Substitutions in a nanobody against a head-tail connector protein

The target is a head-tail connector protein from Enterobacterales, possibly a single domain of it. Its binding site is mostly helical, mixing hydrophobic and charged side chains, with some loop residues alongside.

Target sequence: MTTEITLAEAKLHCRVDGSEEDALIQSYIEAALEVCQKHIGKRFDNGLEFTPAIKIGCLMYVSQLYEYRTTI

Starting nanobody (VHH): QLQLVESGGGLVQAGGSLRLSCTASGSLLFMGWFRQGPGKEREFVASINVDLGKPYYVDSVKGRFTISRDNAKNTLYLQMNSLKSEDTAVYYCAALVKDYSGYEVHWGKGTRVTVSS

The predicted pose of the binder on its target:
Amino acid sequence: MTTEITLAEAKLHCRVDGSEEDALIQSYIEAALEVCQKHIGKRFDNGLEFTPAIKIGCLMYVSQLYEYRTTI
Amino acid sequence: QLQLVESGGGLVQAGGSLRLSCTASGSLLFMGWFRQGPGKEREFVASINVDLGKPYYVDSVKGRFTISRDNAKNTLYLQMNSLKSEDTAVYYCAALVKDYSGYEVHWGKGTRVTVSS
Repeated sequence: MTTEITLAEAKLHCRVDGSEEDALIQSYIEAALEVCQKHIGKRFDNGLEFTPAIKIGCLMYVSQLYEYRTTI
Repeated sequence: QLQLVESGGGLVQAGGSLRLSCTASGSLLFMGWFRQGPGKEREFVASINVDLGKPYYVDSVKGRFTISRDNAKNTLYLQMNSLKSEDTAVYYCAALVKDYSGYEVHWGKGTRVTVSS
């Protein structure tokens, strides 16, 4: 899925240096986008506009997934 | 109550293969495998978008491990080939699930994989 959230943006938001966790963070970007689309009931390639509010919400969710990756 | 049940771990010689399984129910969006080696933090291994089937792998397992899912059985698999001693770890199944309170990640109890030289 082509997204408007870059790996670099997500890494900056998570405060991650290096590339060792790139695949994990990319996975979290996709997960956040899926959560958003399932919650709204529309797909970005069919009727849903990717707004700045959605982008910020997805980045916050990525950061939450990253923060808790090792605790529960 | 969601339960994640892993199986398929064991002792295997380097170069060998194992297949891990994880059974989970509910409205699943993503599933994945993490592992924790001796004296290490839990690390990401692989994940899969349940609806699209798109997989992600950490570089160290790419080409050796294959994640897949049987949607009819709600079962996640990790086929591990060409195993190395550094793959020794407890492997945890994880699932992103819609539940009463929203979208949550649930973790299994883990299954132990030991790769001997």

Every structure and binding effect here is computed rather than measured. Numbering runs sequentially along each chain and follows no antibody scheme. Substitutions are always in the binder, and the residues they contact are the target's.

At the start, binder Leu29 and Phe30 lie against the target helix spanning Glu30 to Lys38. Binder Phe34 and Phe44 cover target Leu24, binder Ser47 hydrogen-bonds to Ser27, and binder Tyr103 reaches Tyr61 on another helix.

The first mutant changes leucine 96 to isoleucine, tyrosine 103 to phenylalanine and valine 105 to asparagine. The leucine grazes Ala31, Val35 and Tyr61, the tyrosine rests on Val35 with a backbone hydrogen bond to Tyr61, and the valine skims Leu65. With these substitutions, the binder is predicted to hold the target about as before, so the starting design stays. Ile96 meets Leu65, Phe103 lies on Tyr61 and Gln64, and Asn105 hydrogen-bonds to Tyr28 and the Leu65 backbone. Binder Lys98, however, nears target Lys38, and their repulsion may offset the gains.

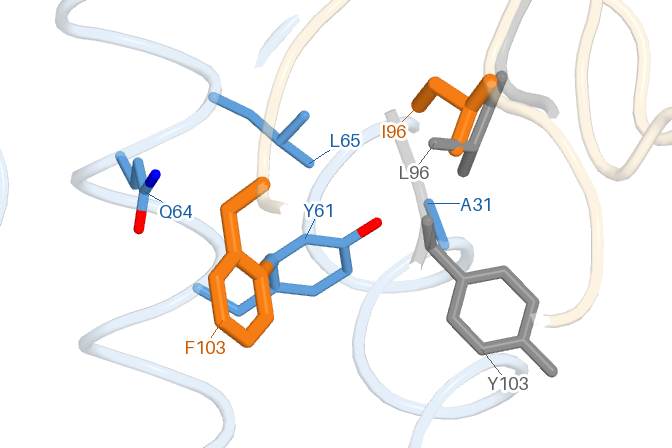
Tyrosine 103 to phenylalanine and leucine 96 to isoleucine near target Tyr61, Gln64 and Leu65, with the old binder laid onto the new pose (old side chains gray, new orange, target blue). Dashes in these pictures mark polar contacts in a single prediction; a bond that most other predictions lack is treated as absent in the text.

Next come phenylalanine 30 to leucine, aspartate 51 to glutamate and tyrosine 103 to phenylalanine. Phe30 covers Glu30, Ala31 and Glu34, Asp51 forms a salt bridge with Lys38 close to Glu34, and Tyr103 touches Val35 and Tyr61. When this mutant is modeled, the complex is destabilized. No reliable pose emerges, so contacts cannot explain the loss.

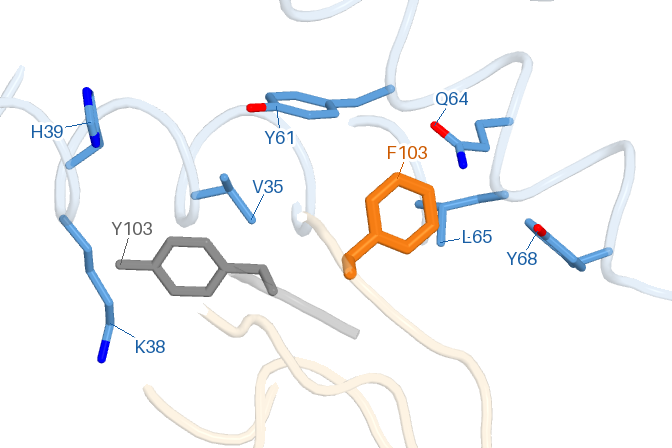
Tyrosine 103 to phenylalanine, near target Val35, Tyr61 and Gln64.

Another mutant combines phenylalanine 30 to leucine, aspartate 51 to serine and leucine 96 to isoleucine, replacing the ring over Ala31, the partner of Lys38 and a light contact with Val35. Against the best design so far, it is expected to bind more weakly. Its placement is uncertain, but serine cannot form a salt bridge, which may contribute.

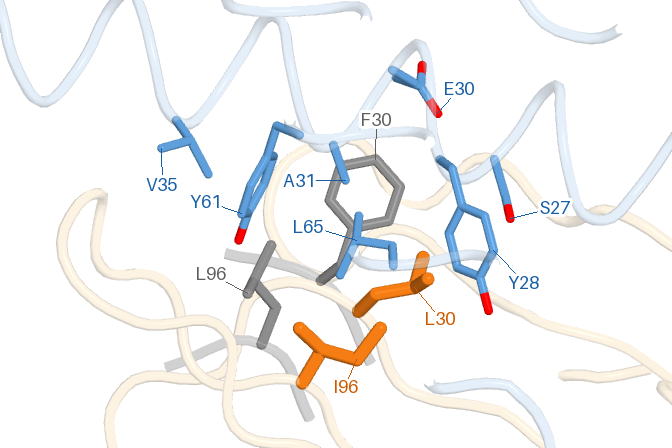
Phenylalanine 30 to leucine and leucine 96 to isoleucine, near target Tyr28, Ala31 and Leu65.

Now take asparagine 49 to histidine, leucine 52 to alanine and leucine 96 to tryptophan. Asn49 rests on Glu34, Leu52 brushes Glu34 and Arg43, and Leu96 sits loosely by Ala31, Val35 and Tyr61. Predicted affinity worsens. There is no dependable pose to inspect, though tryptophan may be too bulky for the space between the helices.

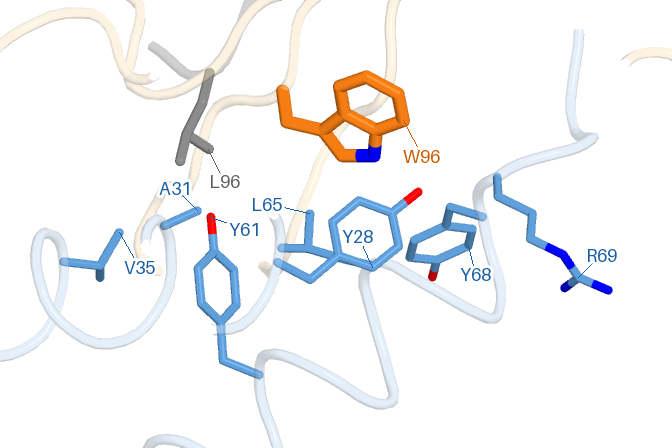
Leucine 96 to tryptophan, near target Ala31, Val35, Tyr61 and Leu65.

The following mutant changes leucine 29 to histidine, phenylalanine 30 to glutamine and asparagine 49 to valine. All three original residues touch Glu34, and the leucine also contacts Val35 and Lys38. Once these are in place, the binder is predicted to grip more loosely. The model finds no convincing arrangement; polar side chains at 29 and 30 plausibly suit the nonpolar Ala31 and Val35 poorly.

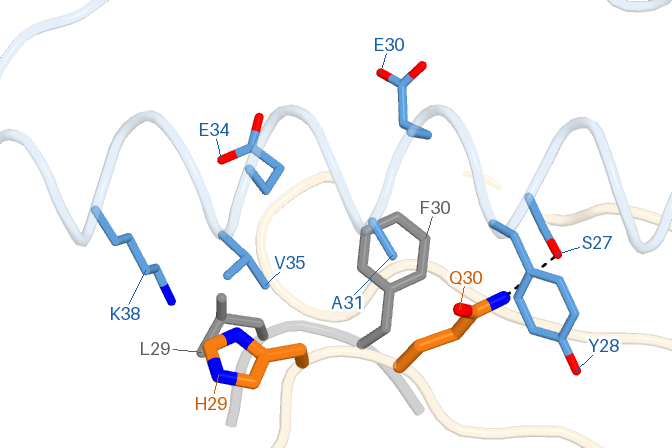
Phenylalanine 30 to glutamine and leucine 29 to histidine, near target Ala31, Glu34 and Val35.

Consider phenylalanine 30 to histidine, leucine 52 to arginine and tyrosine 56 to leucine. Phe30 and Leu52 border Glu34, while Tyr56 spreads across Gln26, Ser27 and Glu30. In the model, the complex becomes less stable. No pose is trustworthy, so losing the broad tyrosine ring is only one possible cause.

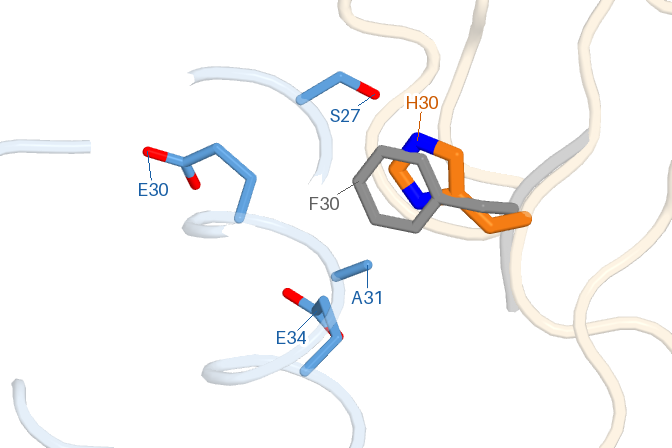
Phenylalanine 30 to histidine, laid onto the earlier design's pose, near target Glu30, Ala31 and Glu34.

The next set is phenylalanine 30 to leucine, asparagine 49 to valine and leucine 96 to isoleucine. Phe30 lies over Glu30, Ala31 and Glu34, Asn49 touches Glu34, and Leu96 makes only glancing contacts. Compared with the best design so far, this mutant is predicted to bind far more tightly, and all three substitutions are carried forward. Leu30 sits on Tyr28 and Ala31, Val49 on Glu30, and Ile96 on Leu65. Binder Leu29 trades Glu34 and Lys38 for Ala31 and Tyr61, binder Leu52 settles on Glu34, and binder Tyr103 leaves Val35.

Aliphatic side chains now seem better matched to the target's hydrophobic surface. Yet each substitution has already appeared in a mutant that fared worse, so the benefit probably depends on the combination.

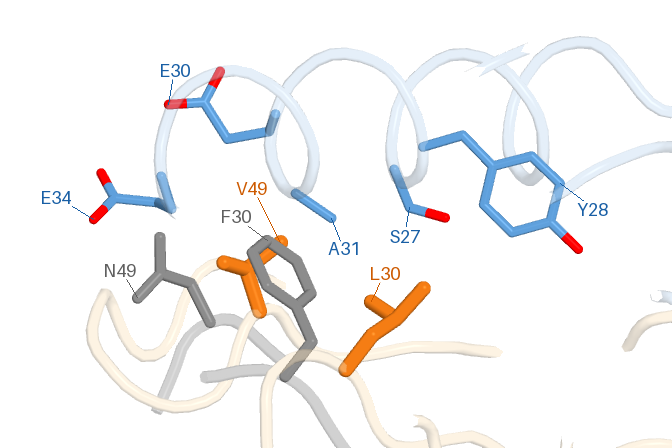
Phenylalanine 30 to leucine and asparagine 49 to valine, near target Tyr28, Glu30 and Ala31.

On this background come aspartate 99 to valine, tyrosine 100 to glycine and tyrosine 103 to phenylalanine. Asp99 grazes Val35 and Tyr61, Tyr100 leans on His39, and Tyr103 now contacts Tyr61, Gln64, Leu65 and Tyr68. Computed affinity falls. Phe103 keeps those partners, but Val99 and Gly100 make no lasting contact, and binder Leu29 and Leu30 both lose Ala31. Glycine removes a ring and adds flexibility, which may unsettle the fit.

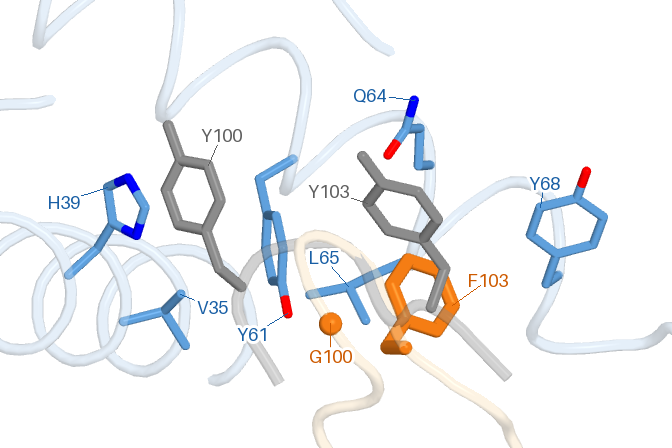
Tyrosine 103 to phenylalanine and tyrosine 100 to glycine, near target His39, Tyr61 and Tyr68.

Another mutant carries valine 49 to isoleucine, tyrosine 100 to glycine and glutamate 104 to threonine. Val49 touches Glu30, Tyr100 touches His39, and Glu104 has no regular partner. With these changes, the binder is predicted to hold on far more loosely. Ile49 stays on Glu30, while Gly100 and Thr104 engage nothing consistently. Target Tyr61 loses both binder Leu29 and a backbone hydrogen bond from binder Gly102, again suggesting a disturbed loop.

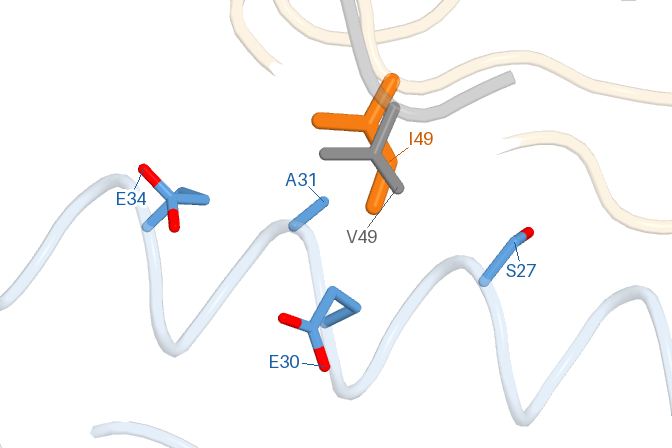
Valine 49 to isoleucine, near target Ser27, Glu30 and Glu34.

Next are aspartate 99 to phenylalanine, tyrosine 100 to asparagine and valine 105 to glutamate. Asp99 skims Val35 and Tyr61, Tyr100 meets His39, and Val105 rests on Tyr68. When they are modeled, the complex is strongly destabilized. Glu105 still reaches Tyr68, but Phe99 and Asn100 find no stable partner, and the Gly102 bond to Tyr61 disappears. The original residues may help shape this binder loop.

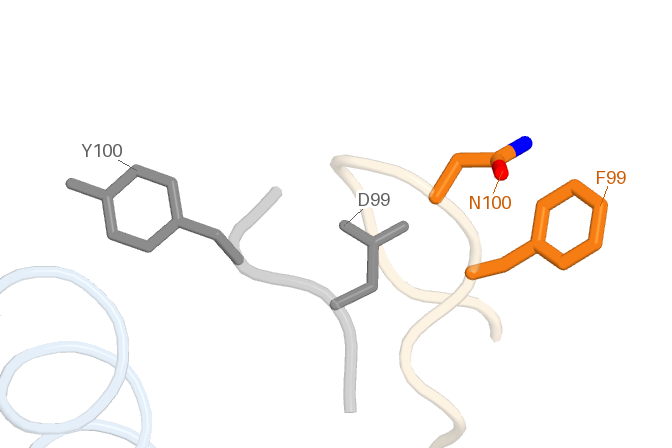
Tyrosine 100 to asparagine and aspartate 99 to phenylalanine, with the old binder laid onto the new pose.

Now take serine 47 to threonine, lysine 54 to serine and isoleucine 96 back to leucine. Ser47 hydrogen-bonds to Ser27, Lys54 forms a salt bridge with Glu30, and Ile96 presses on Leu65. Beside the best design so far, this mutant is expected to bind much more weakly. It has no reliable pose, and the loss cannot be assigned to any one substitution.

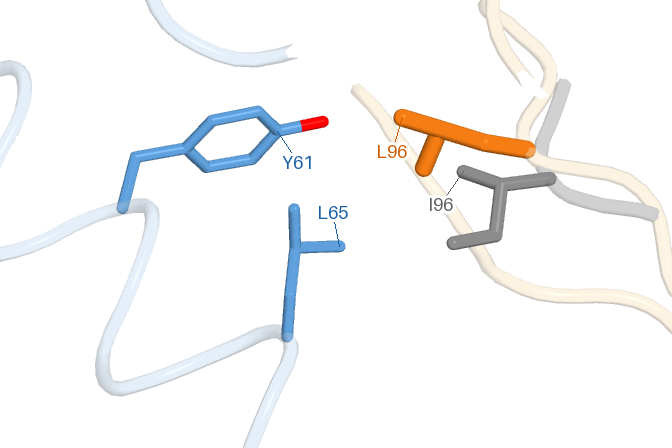
Isoleucine 96 to leucine, near target Tyr61 and Leu65.

The following mutant changes leucine 30 to isoleucine, lysine 98 to glutamate and tyrosine 103 to phenylalanine. Leu30 touches Tyr28 and Ala31, Lys98 lies against Lys38, and Tyr103 sits among Tyr61, Gln64, Leu65 and Tyr68. Predicted affinity drops sharply. Ile30 and Phe103 keep the same partners, and Glu98 contacts Val35 and hydrogen-bonds to His39. However, binder Tyr100 loses His39, binder Gly102 loses Tyr61 and binder Arg42 loses Ile72. These losses may outweigh any relief from removing a like charge.

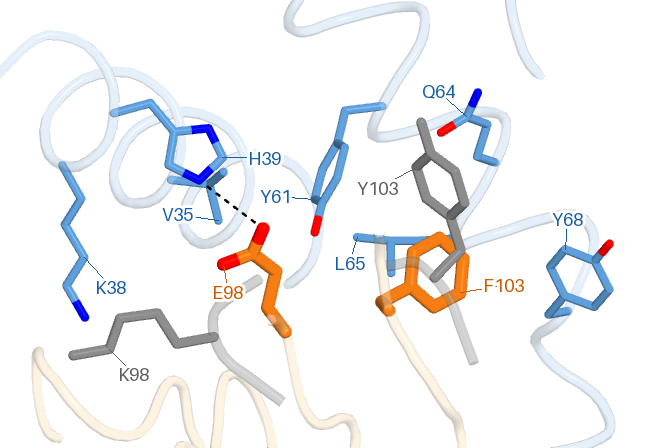
Tyrosine 103 to phenylalanine and lysine 98 to glutamate, near target Lys38, His39 and Tyr61.

Consider valine 97 to aspartate, tyrosine 103 to phenylalanine and valine 105 to asparagine. Val97 has no lasting contact, Tyr103 lies along the helix from Tyr61 to Tyr68, and Val105 touches Tyr68. Once these are made, the binder is predicted to bind more tightly, and this becomes the best design so far. Asp97 has no steady partner either, Phe103 contacts Gln64, Leu65 and Tyr68, and Asn105 hydrogen-bonds to the Arg69 backbone. Binder Phe34 and Trp107 gain Thr70, and binder Glu104 gains Tyr68.

A closer fit to the target's C-terminal loop probably compensates for binder Leu30 leaving Ala31 and binder Tyr100 leaving His39. The first mutant has the same substitutions at 103 and 105 without a net gain, so context appears to matter.

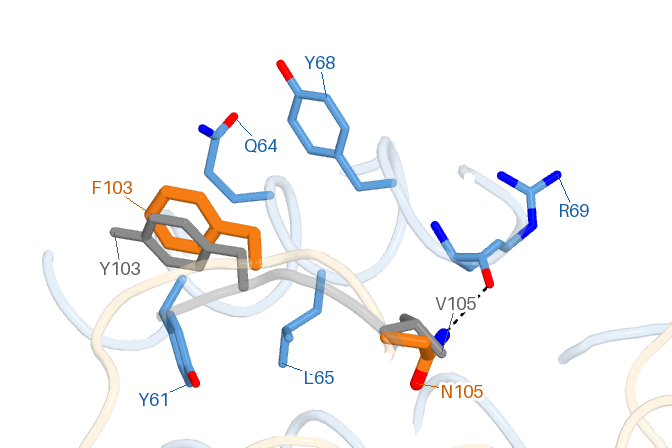
Tyrosine 103 to phenylalanine and valine 105 to asparagine, near target Leu65, Tyr68 and Arg69.

From this design come leucine 29 to arginine, leucine 52 to tyrosine and tyrosine 56 to asparagine. Leu29 covers Ala31 and Val35, Leu52 meets Glu34, and Tyr56 spans Ala23, Gln26 and Ser27. The modeled complex is greatly destabilized. No pose is convincing, though placing arginine's charge against a nonpolar patch is a plausible penalty.

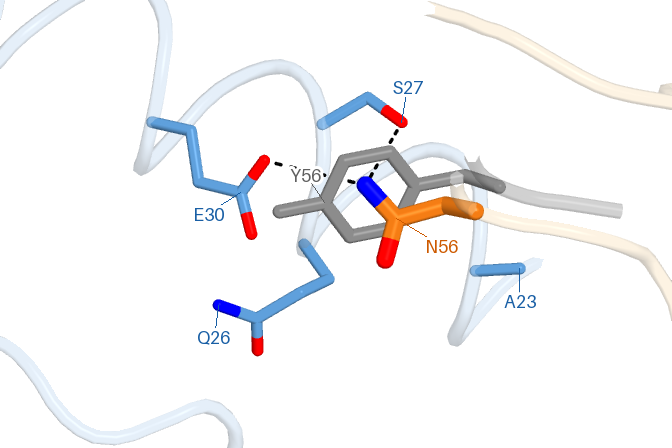
Tyrosine 56 to asparagine, near target Ala23, Gln26 and Ser27.

Another mutant combines leucine 52 to phenylalanine, tyrosine 56 to alanine and phenylalanine 103 back to tyrosine. Leu52 touches Glu34, Tyr56 covers the surface around Gln26, and Phe103 contacts Gln64, Leu65 and Tyr68. Against the best design so far, its predicted binding is far weaker. Phe52 makes only glancing contacts and Ala56 reaches just Ala23, while Tyr103 keeps the same partners. Reduced packing at 52 and 56 is the likelier cause, despite a regained salt bridge from binder Lys54 to Glu30.

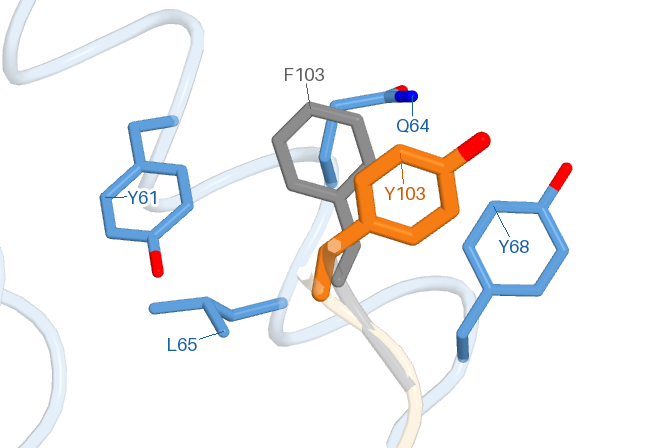
Phenylalanine 103 to tyrosine, near target Gln64, Leu65 and Tyr68.

Next come serine 47 to threonine, aspartate 51 to tyrosine and phenylalanine 103 to methionine. Ser47 bonds to Ser27, Asp51 pairs with Lys38, and Phe103 rests on Gln64, Leu65 and Tyr68. Computed affinity worsens. Thr47 keeps the hydrogen bond, Tyr51 lies on Glu34 and Arg43 without the salt bridge, and Met103 misses Leu65. Binder Leu52 also loses Glu34, and any of these losses could contribute.

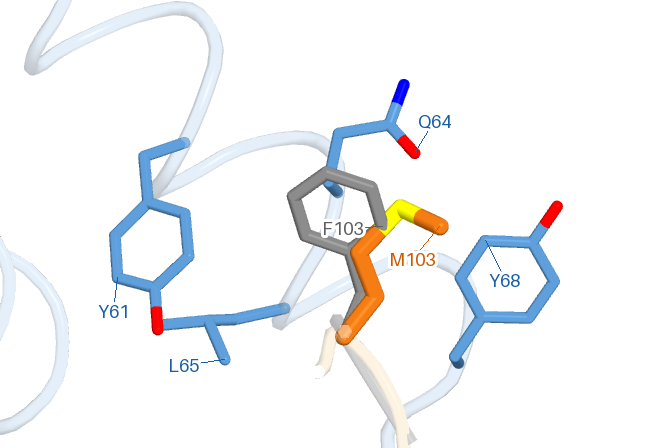
Phenylalanine 103 to methionine, near target Gln64, Leu65 and Tyr68.

The best design overall carries Leu30, Val49, Ile96, Asp97, Phe103 and Asn105. It is predicted to bind far better than the start, with a confidently modeled interface.

Final sequence: QLQLVESGGGLVQAGGSLRLSCTASGSLLLMGWFRQGPGKEREFVASIVVDLGKPYYVDSVKGRFTISRDNAKNTLYLQMNSLKSEDTAVYYCAAIDKDYSGFENHWGKGTRVTVSS

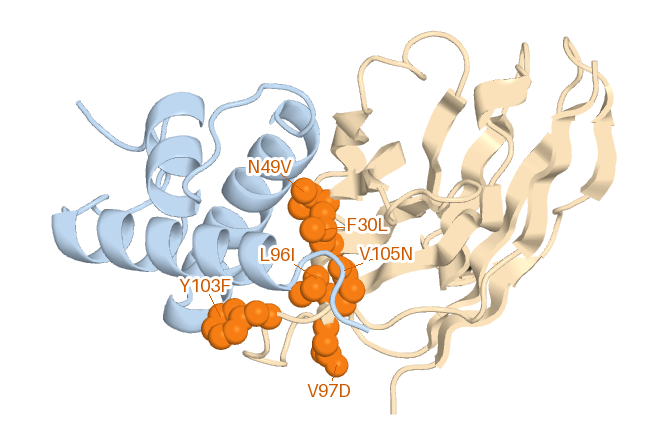
The whole final complex, with the target pale blue, the binder pale orange and side chains that differ from the start as orange spheres.

For this target, the predictions favor medium-sized aliphatic side chains at the hydrophobic center: binder Leu29 on Ala31 and Val35, Leu30 on Tyr28, and Ile96 on Leu65, accompanied by valine at 49. On one side, they favor binder aromatics at 34, 44 and 56 over the target stretch from Ala23 to Ser27, with a hydrogen bond from binder Ser47. On the other, they favor an aromatic ring at 103 against Gln64, Leu65 and Tyr68, with binder Asn105 and Trp107 bonding to the backbone of the target's C-terminal loop. Binder Asp51 supplies the salt bridge to Lys38, and binder Leu52 covers Glu34.

The predictions disfavor mutants with polar or charged residues at 29 or 30, tryptophan at 96, smaller side chains at 56 or 100, or replacements for binder Asp51 and Leu52. Because the substitutions come in groups, these preferences are best read as describing combinations, with each position's own share uncertain.